Designing a minibinder against a CEACAM20-like protein from Limanda limanda

The starting design is a minibinder of three helices and 78 residues, set against carcinoembryonic antigen-related cell adhesion molecule 20-like from Limanda limanda. Every structure and outcome here is a computer's prediction, and none is a laboratory measurement.

Target sequence: MKYSLLWSATLVLLSSGLCHGAGFVTVDVLHGITGGSVTFTTSVKPTAEPFLALTWGFNGTTNVITSTTADVVGQGYENRVEVNKSTGSLVLRHLTEKDSGEYELMIIPNGGEQIQGTAKLEVLNGPDRPIIDQTPIEAEMEERVTLRCSADSLPRATYYWRFKHMLIYGPVHFIHEMEERHLGKYTCTAQNSVTGLETSEVHKLHGT

Starting binder sequence: MSKKEKIKKIKKYFKELVKDVKKYKERNKEKGKPKSDEEAEKILLRLIKNVFKSIGGGLTIEDKAELIAEYIEEFKKN

Co-folded model of the target and the binder:
Amino acid sequence: MKYSLLWSATLVLLSSGLCHGAGFVTVDVLHGITGGSVTFTTSVKPTAEPFLALTWGFNGTTNVITSTTADVVGQGYENRVEVNKSTGSLVLRHLTEKDSGEYELMIIPNGGEQIQGTAKLEVLNGPDRPIIDQTPIEAEMEERVTLRCSADSLPRATYYWRFKHMLIYGPVHFIHEMEERHLGKYTCTAQNSVTGLETSEVHKLHGT
Amino acid sequence: MSKKEKIKKIKKYFKELVKDVKKYKERNKEKGKPKSDEEAEKILLRLIKNVFKSIGGGLTIEDKAELIAEYIEEFKKN
């Protein structure tokens, strides 16, 4: 009798299934920015009667928060999460790239069927301040000079240069034969292709 | 936190979970929509699993199984 119950409890601990109940919450892919916040908004209508339980999970293995009479906040989410106990909507603050993944909502109302939903979060970053490389390091007249621009960004940045009100698309600008008219300030701008955020850096091209 | 202190904290949560699920059963019965013992037990076990995901680190499978058995037994004692 004792061993039978203990064996059953052991089997429960070893099982790992996501419940796909009859209820629904439709959630799209969300984008957040490192250091920022995101809200997982549900379509659940508030009720006067509190839910028995409300849970948010991450990647099927991690508890973000389990809310009943008492809240159990998952490790790593302390002071980073707030849940609306009437709708199940979740605010996640102080985002990092490690927060990217799939989030699972389960609501157990006091009556009716369980409500479930999933959402995917992609935490984006950058662009960081561009780094500009000149080849050769010392430019000489009538020689080829290459300017290269790079910046850390998630997703990968797009680039353009500005020189004397001209725009030059792409991360690399070639000067086939350097002349006096090519000397001066080159500005590289990196743009995060999803967020539209931009960063710039200036490079002064000098003659030897 | 010691293993003993962690188990004490877990028992506090499980005691509240048992109360909450029992109230859920009673409320649904009063509304003419009774939940089976099996349905209520499944809910309790799911919530217990979530507590272990949050604060169950450092406990063996045997430790967790004993806690589950204890509180499932308490849940059935009405």

Binder helix 1 runs past target V72, T68 and T69 toward the loops bearing E49 and N110. Helix 2 lies across target strand residues, including A53, T61, N63, T66, M106 and I108, and also reaches V12, L13 and S15. Helix 3 rests against a target helix carrying L5, A9 and L13.

Each candidate is built from the best design so far, called the template, and compared with it. Changes always refer to binder residues.

1. What happens when Y24F removes a hydroxyl group from helix 1? Result: The candidate comes out behind in the prediction, and the template stays. Binder Y24 rests against target L52, I108 and N110, and phenylalanine keeps the same neighbors, so the contacts do not explain the loss. One possibility is that a polar tip suits a site where hydrophobic side chains meet an asparagine-bearing loop.

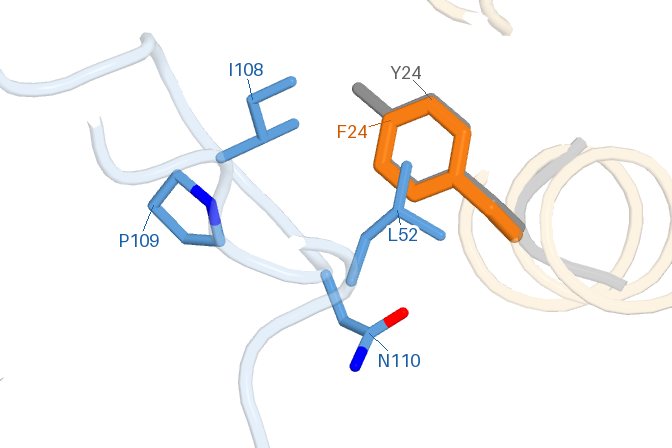
Y24F is shown near target L52, I108, P109 and N110, with the old side chain in gray, the new one in orange and the target's residues in blue. Throughout, dashed lines are the polar contacts of just the one model drawn; only those that persist from model to model count as bonds in the text.

2. How does the design fare with Y24V in helix 1 and E66Y in helix 3? Result: It falls far behind in the prediction, and neither change is kept. In the template, binder Y24 lies against target L52, I108 and N110, while binder E66 only grazes target L6. The candidate cannot be placed reliably on the target. Valine may be too short to replace the ring, or the new tyrosine may crowd the target helix.

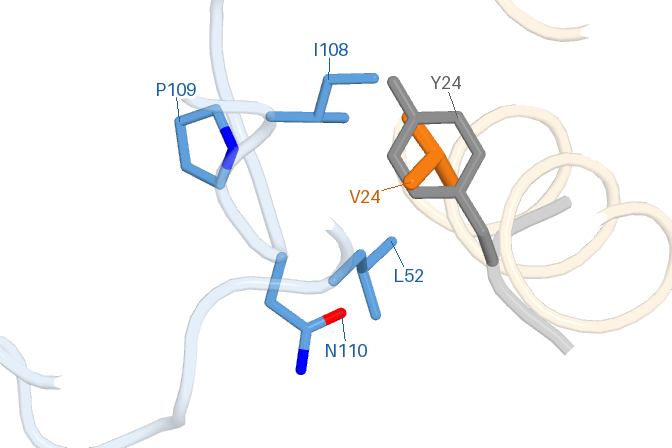
Y24V is shown with target L52, I108, P109 and N110.

3. What about Y24M, again paired with E66Y? Result: This pair also comes out far behind in the prediction and is dropped. Methionine is longer and more flexible than valine, yet the binding position is again uncertain, with no assured replacement for the ring's contacts with target L52, I108 and N110. Since both candidates put tyrosine at binder position 66, near target L6, we cannot assign the loss to position 24 alone.

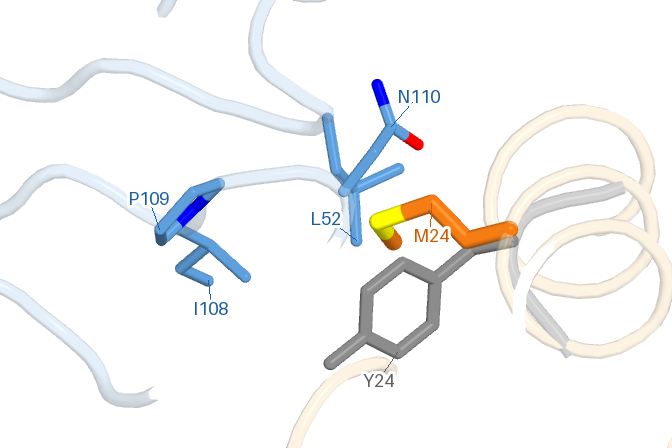
Y24M, with the candidate overlaid on the earlier pose, appears beside target L52, I108, P109 and N110.

4. What does K53T do in helix 2? Result: The prediction puts it far behind the template, so lysine stays. Binder K53 lies against target T61, whereas threonine only brushes target T61 and N63. Lysine offers a long hydrocarbon stem as well as a charge, and the shorter side chain probably lacks the reach. Threonine's branching near the backbone also makes it less suited to a helix.

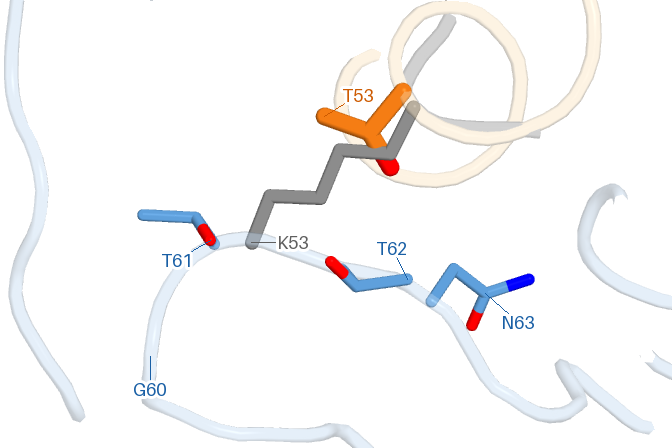
K53T is shown with target G60, T61, T62 and N63.

5. How does I68M in helix 3 compare? Result: It comes out about level in the prediction, and the template is unchanged. Binder I68 nestles against A9 and L13 of the target helix, while methionine holds no consistent contact with the target. Losing that packing costs little here, which suggests that this particular contact contributes only modestly.

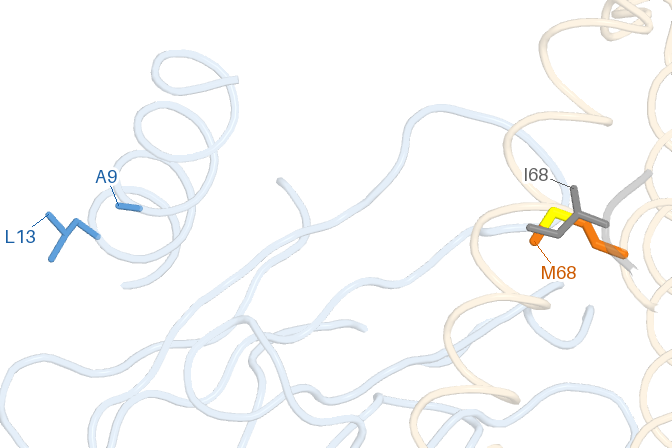
I68M is shown with target A9 and L13.

6. What follows from L17T in helix 1? Result: The candidate lands far behind in the prediction and is set aside. Binder L17 presses against target T68, and threonine no longer keeps in touch with the target. Although target T68 has a hydroxyl, it also has a methyl group that a leucine can cover. A shorter, more polar residue plausibly gives up that cover and may weaken the binder's own helix packing.

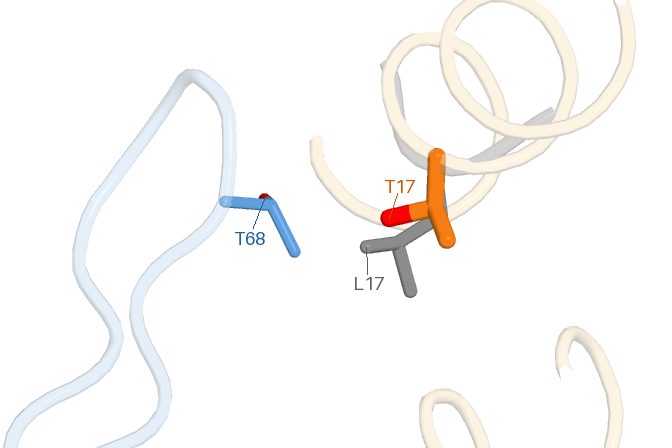
L17T is shown with target T68.

7. What is the effect of V51L, which adds one carbon in helix 2? Result: It comes out far behind in the prediction, so valine remains. Binder V51 makes only glancing contact with target V72, and with leucine there the complex has no dependable arrangement. The larger, differently branched side chain may crowd the interface or the binder's core. A light contact need not mean there is room to spare.

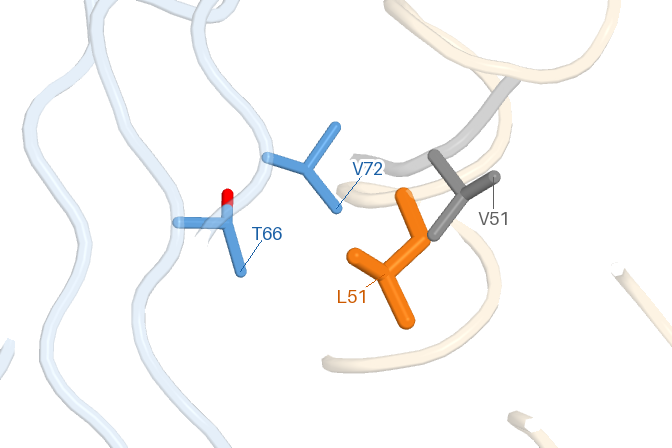
V51L is shown with target T66 and V72.

8. And what of A40L, a larger side chain in helix 2? Result: This candidate comes out ahead in the prediction and becomes the template. Neither alanine nor leucine holds a lasting contact with the target, so the effect appears indirect. Binder Y24 gains a hydrogen bond to the backbone of target P109, and binder N28 shifts its hydrogen bond from the backbone of target N110 to that residue's side chain. Leucine may brace the binder's helices and adjust how helix 1 meets this loop, though the contacts do not establish that.

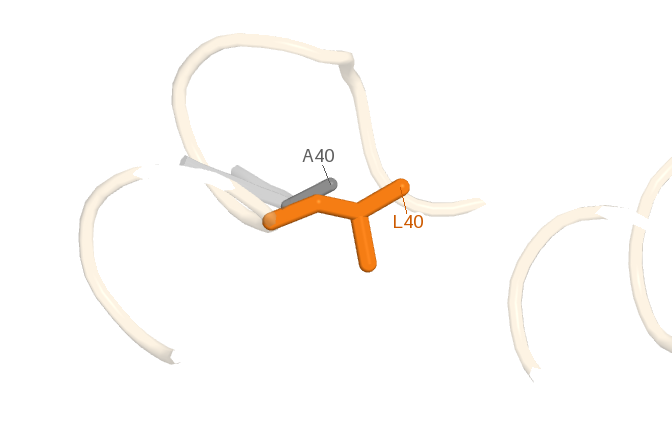
A40L is shown with no target residue close enough to be drawn.

9. With L40 in place, how do L17D and R27L fare together in helix 1? Result: They come out far behind in the prediction, and both are discarded. In the template, binder L17 covers target T68 and binder R27 hydrogen-bonds to target N110. The candidate finds no trustworthy placement. Aspartate puts a charge where a hydrophobic side chain sat, and leucine cannot make arginine's hydrogen bond. The earlier L17T result makes position 17 a suspect, but R27L is not tested alone.

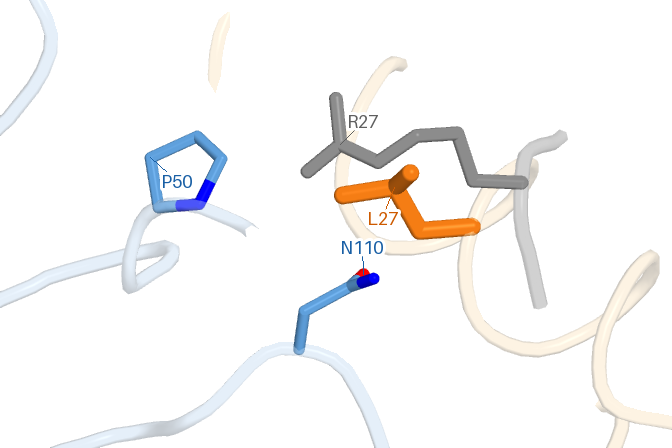
R27L, with the candidate overlaid on the earlier pose, appears beside target P50 and N110.

10. What happens with phenylalanines on neighboring turns of helix 1, D20F and Y24F? Result: The prediction leaves this candidate far behind, and the template holds. Binder D20 hydrogen-bonds to target T68 and T69, including the backbone of T69. Binder Y24 lies against target L52 and N110 and bonds to the backbone of P109. Phenylalanine side chains can supply none of these hydrogen bonds, which may be why the binder's position becomes uncertain.

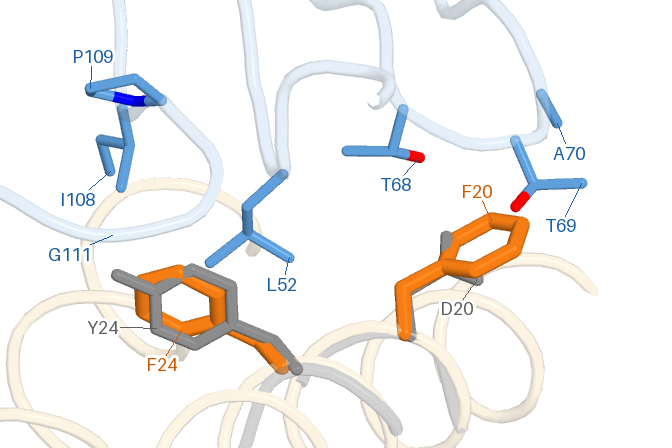
Y24F and D20F, with the candidate overlaid on the earlier pose, appear among target L52, T68, T69, I108 and P109.

11. What does a negative charge do in helix 3, through I61E? Result: The candidate draws roughly even in the prediction and is not carried forward. Neither isoleucine nor glutamate engages the target consistently. Binder R27 picks up some packing against target N110, without a clear benefit. Position 61 seems to tolerate very different chemistry, probably because it lies outside the interface.

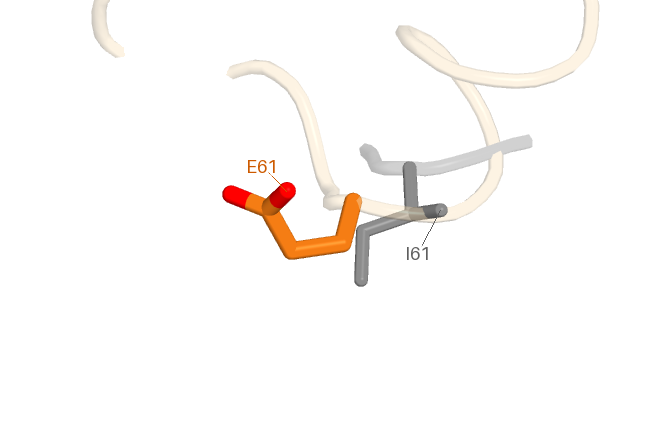
I61E is shown with no target residue near enough to appear.

12. How does Y24F in helix 1 combine with K53I in helix 2? Result: The combination comes out far behind in the prediction and is not kept. Binder F24 still meets target L52 and N110 but loses the hydrogen bond to the P109 backbone. Binder I53 rests on target T62, where lysine rested on T61. New contacts, from binder N28 to target N110 and from binder I43 to target L52, do not compensate. Y24F and a shorter residue at position 53 each fell behind earlier, so both changes may contribute.

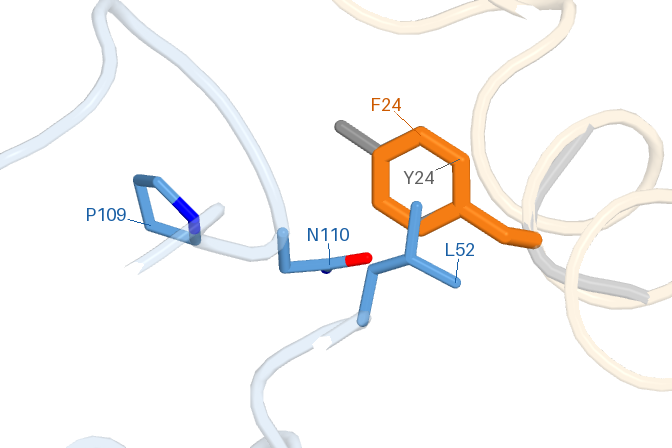
Y24F, with the old binder overlaid on the new pose, appears beside target L52, P109 and N110.

13. What comes of K31R, which exchanges one positive residue for another in helix 1? Result: It comes out behind in the prediction, and lysine is retained. In this template, binder K31 only skims target E49 and N110. Arginine forms a salt bridge with E49 and a hydrogen bond to the N110 backbone, while binder N28 loses its hydrogen bond to N110. Arginine may be competing with its neighbor for the loop, so attractive new contacts need not improve the whole interface.

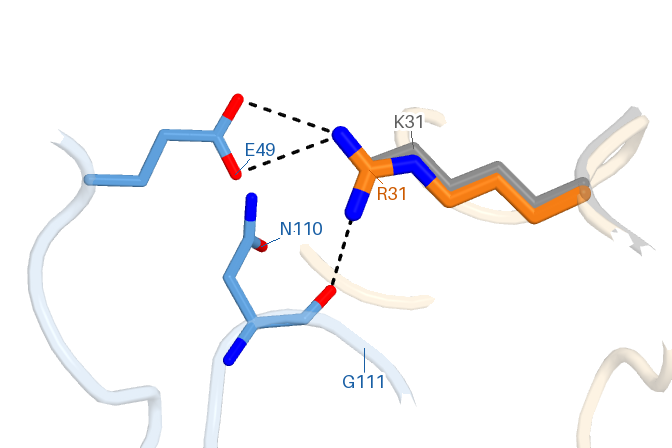
K31R is shown with target E49, N110 and G111.

14. What happens with D20G in helix 1 and R46M in helix 2? Result: In the prediction the candidate trails far behind, and the template stands. Glycine gives up the hydrogen bonds to target T68 and T69 and merely grazes target L52. Methionine loses arginine's hydrogen bond to target Q114 and lightly meets target T55, M106 and I108. The binder shifts, gaining contacts with target V12, L13 and S15 while losing hydrogen bonds to P109 and N110 and packing against T66. Losing the aspartate is a plausible cause, especially as glycine also tends to destabilize helices, but the two effects are not separated.

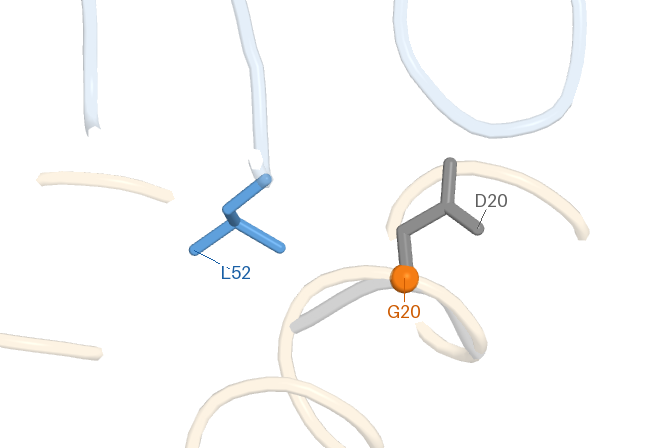
D20G, with the old binder overlaid on the new pose, appears beside target L52.

15. How do R46F and N50Q, one turn apart in helix 2, compare with the template? Result: The pair comes out ahead in the prediction, and this candidate is the new template. Binder F46 trades arginine's hydrogen bond to target Q114 for packing against target L18, T55 and M106, a largely hydrophobic patch that should suit an aromatic ring. Binder Q50 still lies against target T66, but lacks asparagine's hydrogen bond to it and its contact with target N63.

Elsewhere, binder L45 gains contact with target V12 and binder K49 bonds to the backbone of target S15. Binder N28 returns to the target N110 backbone, and binder Y24 loses its bond to target P109. The ring is an appealing explanation, but neither change is tested alone, so the credit belongs to the pair.

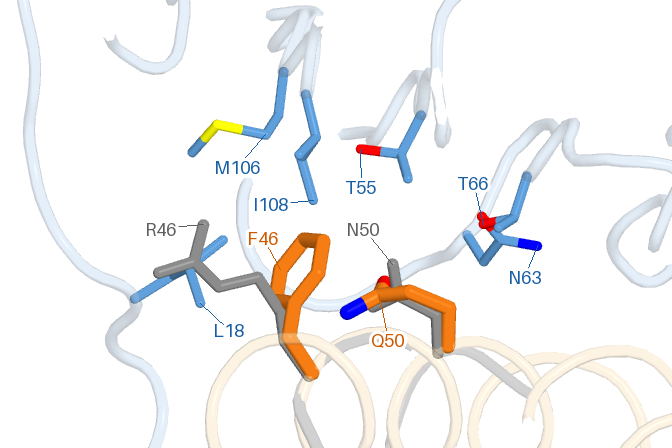
R46F and N50Q, with the old binder overlaid on the new pose, appear among target L18, T55, N63, T66, M106 and I108.

16. What does reversing a charge in helix 1 with E26K do? Result: The prediction has it about level with the template, which keeps glutamate. Neither side chain makes a persistent contact with the target. The position probably faces solvent, where either charge is comfortable.

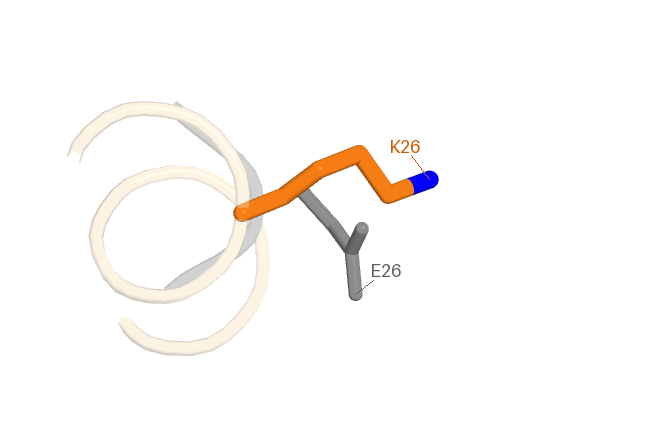
E26K is shown with no target residue within drawing range.

17. How does the design respond to Y24D in helix 1 with E73Y in helix 3? Result: It comes out behind in the prediction, and neither change is adopted. Binder D24 keeps contact with target L52 and N110 but loses I108, and binder Y73 only brushes target L5, which glutamate lay against. Binder K35 gains hydrogen bonds to the backbone of target P109 and N110, while binder L47 loses contact with target T68. Reduced packing may outweigh the new bonds, though either change could be responsible.

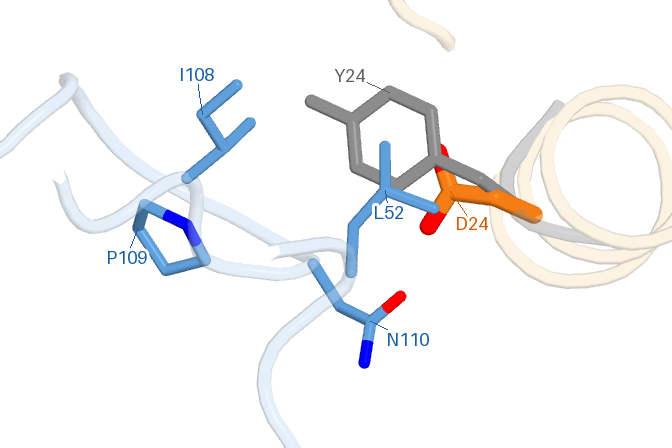
Y24D is shown with target L52, I108, P109 and N110.

The best design overall is candidate 15, which carries A40L, R46F and N50Q. It comes out far ahead of the starting design in the prediction, and its interface is modelled with confidence.

Final binder sequence: MSKKEKIKKIKKYFKELVKDVKKYKERNKEKGKPKSDEELEKILLFLIKQVFKSIGGGLTIEDKAELIAEYIEEFKKN

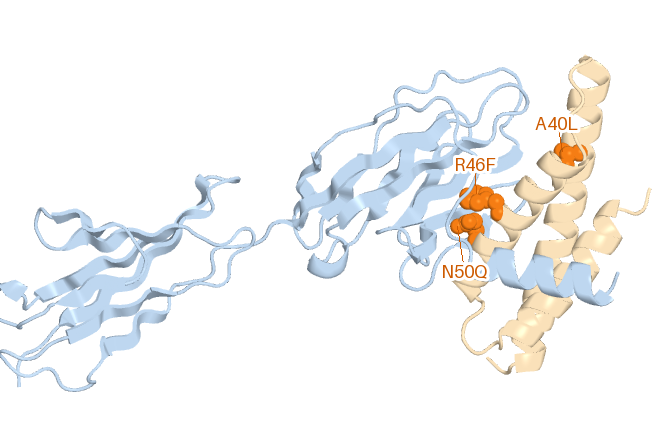
The whole final complex shows the target in pale blue, the binder in pale orange and the side chains that differ from the start as orange spheres.

What does this target want from a binder? Along helix 1, the predictions favor leucine at 17 against target T68 and tyrosine at 24 against target L52, I108 and N110. They also favor keeping aspartate at 20 to hydrogen-bond with target T68 and T69, though it is only ever changed alongside another residue. Binder R27, N28 and K31 supply polar partners for target N110 and E49.

Along helix 2, the predictions favor phenylalanine at 46 on the target's L18, T55 and M106 patch, together with glutamine at 50 against target T66. They also prefer a compact valine at 51, a long lysine at 53 reaching target T61, and leucine at 40, away from direct contact. Helix 3 covers the hydrophobic face of the target helix, where position 68 tolerates methionine. Binder positions 26 and 61, outside the interface, accept the charged replacements tried.

The predictions argue against short polar residues at binder position 17, removing the hydroxyl at 24, enlarging 51, shortening 53 and putting arginine at 31. They favor judging each change by the whole interface, since a new salt bridge can accompany a loss and a residue that keeps no contact with the target can bring a gain.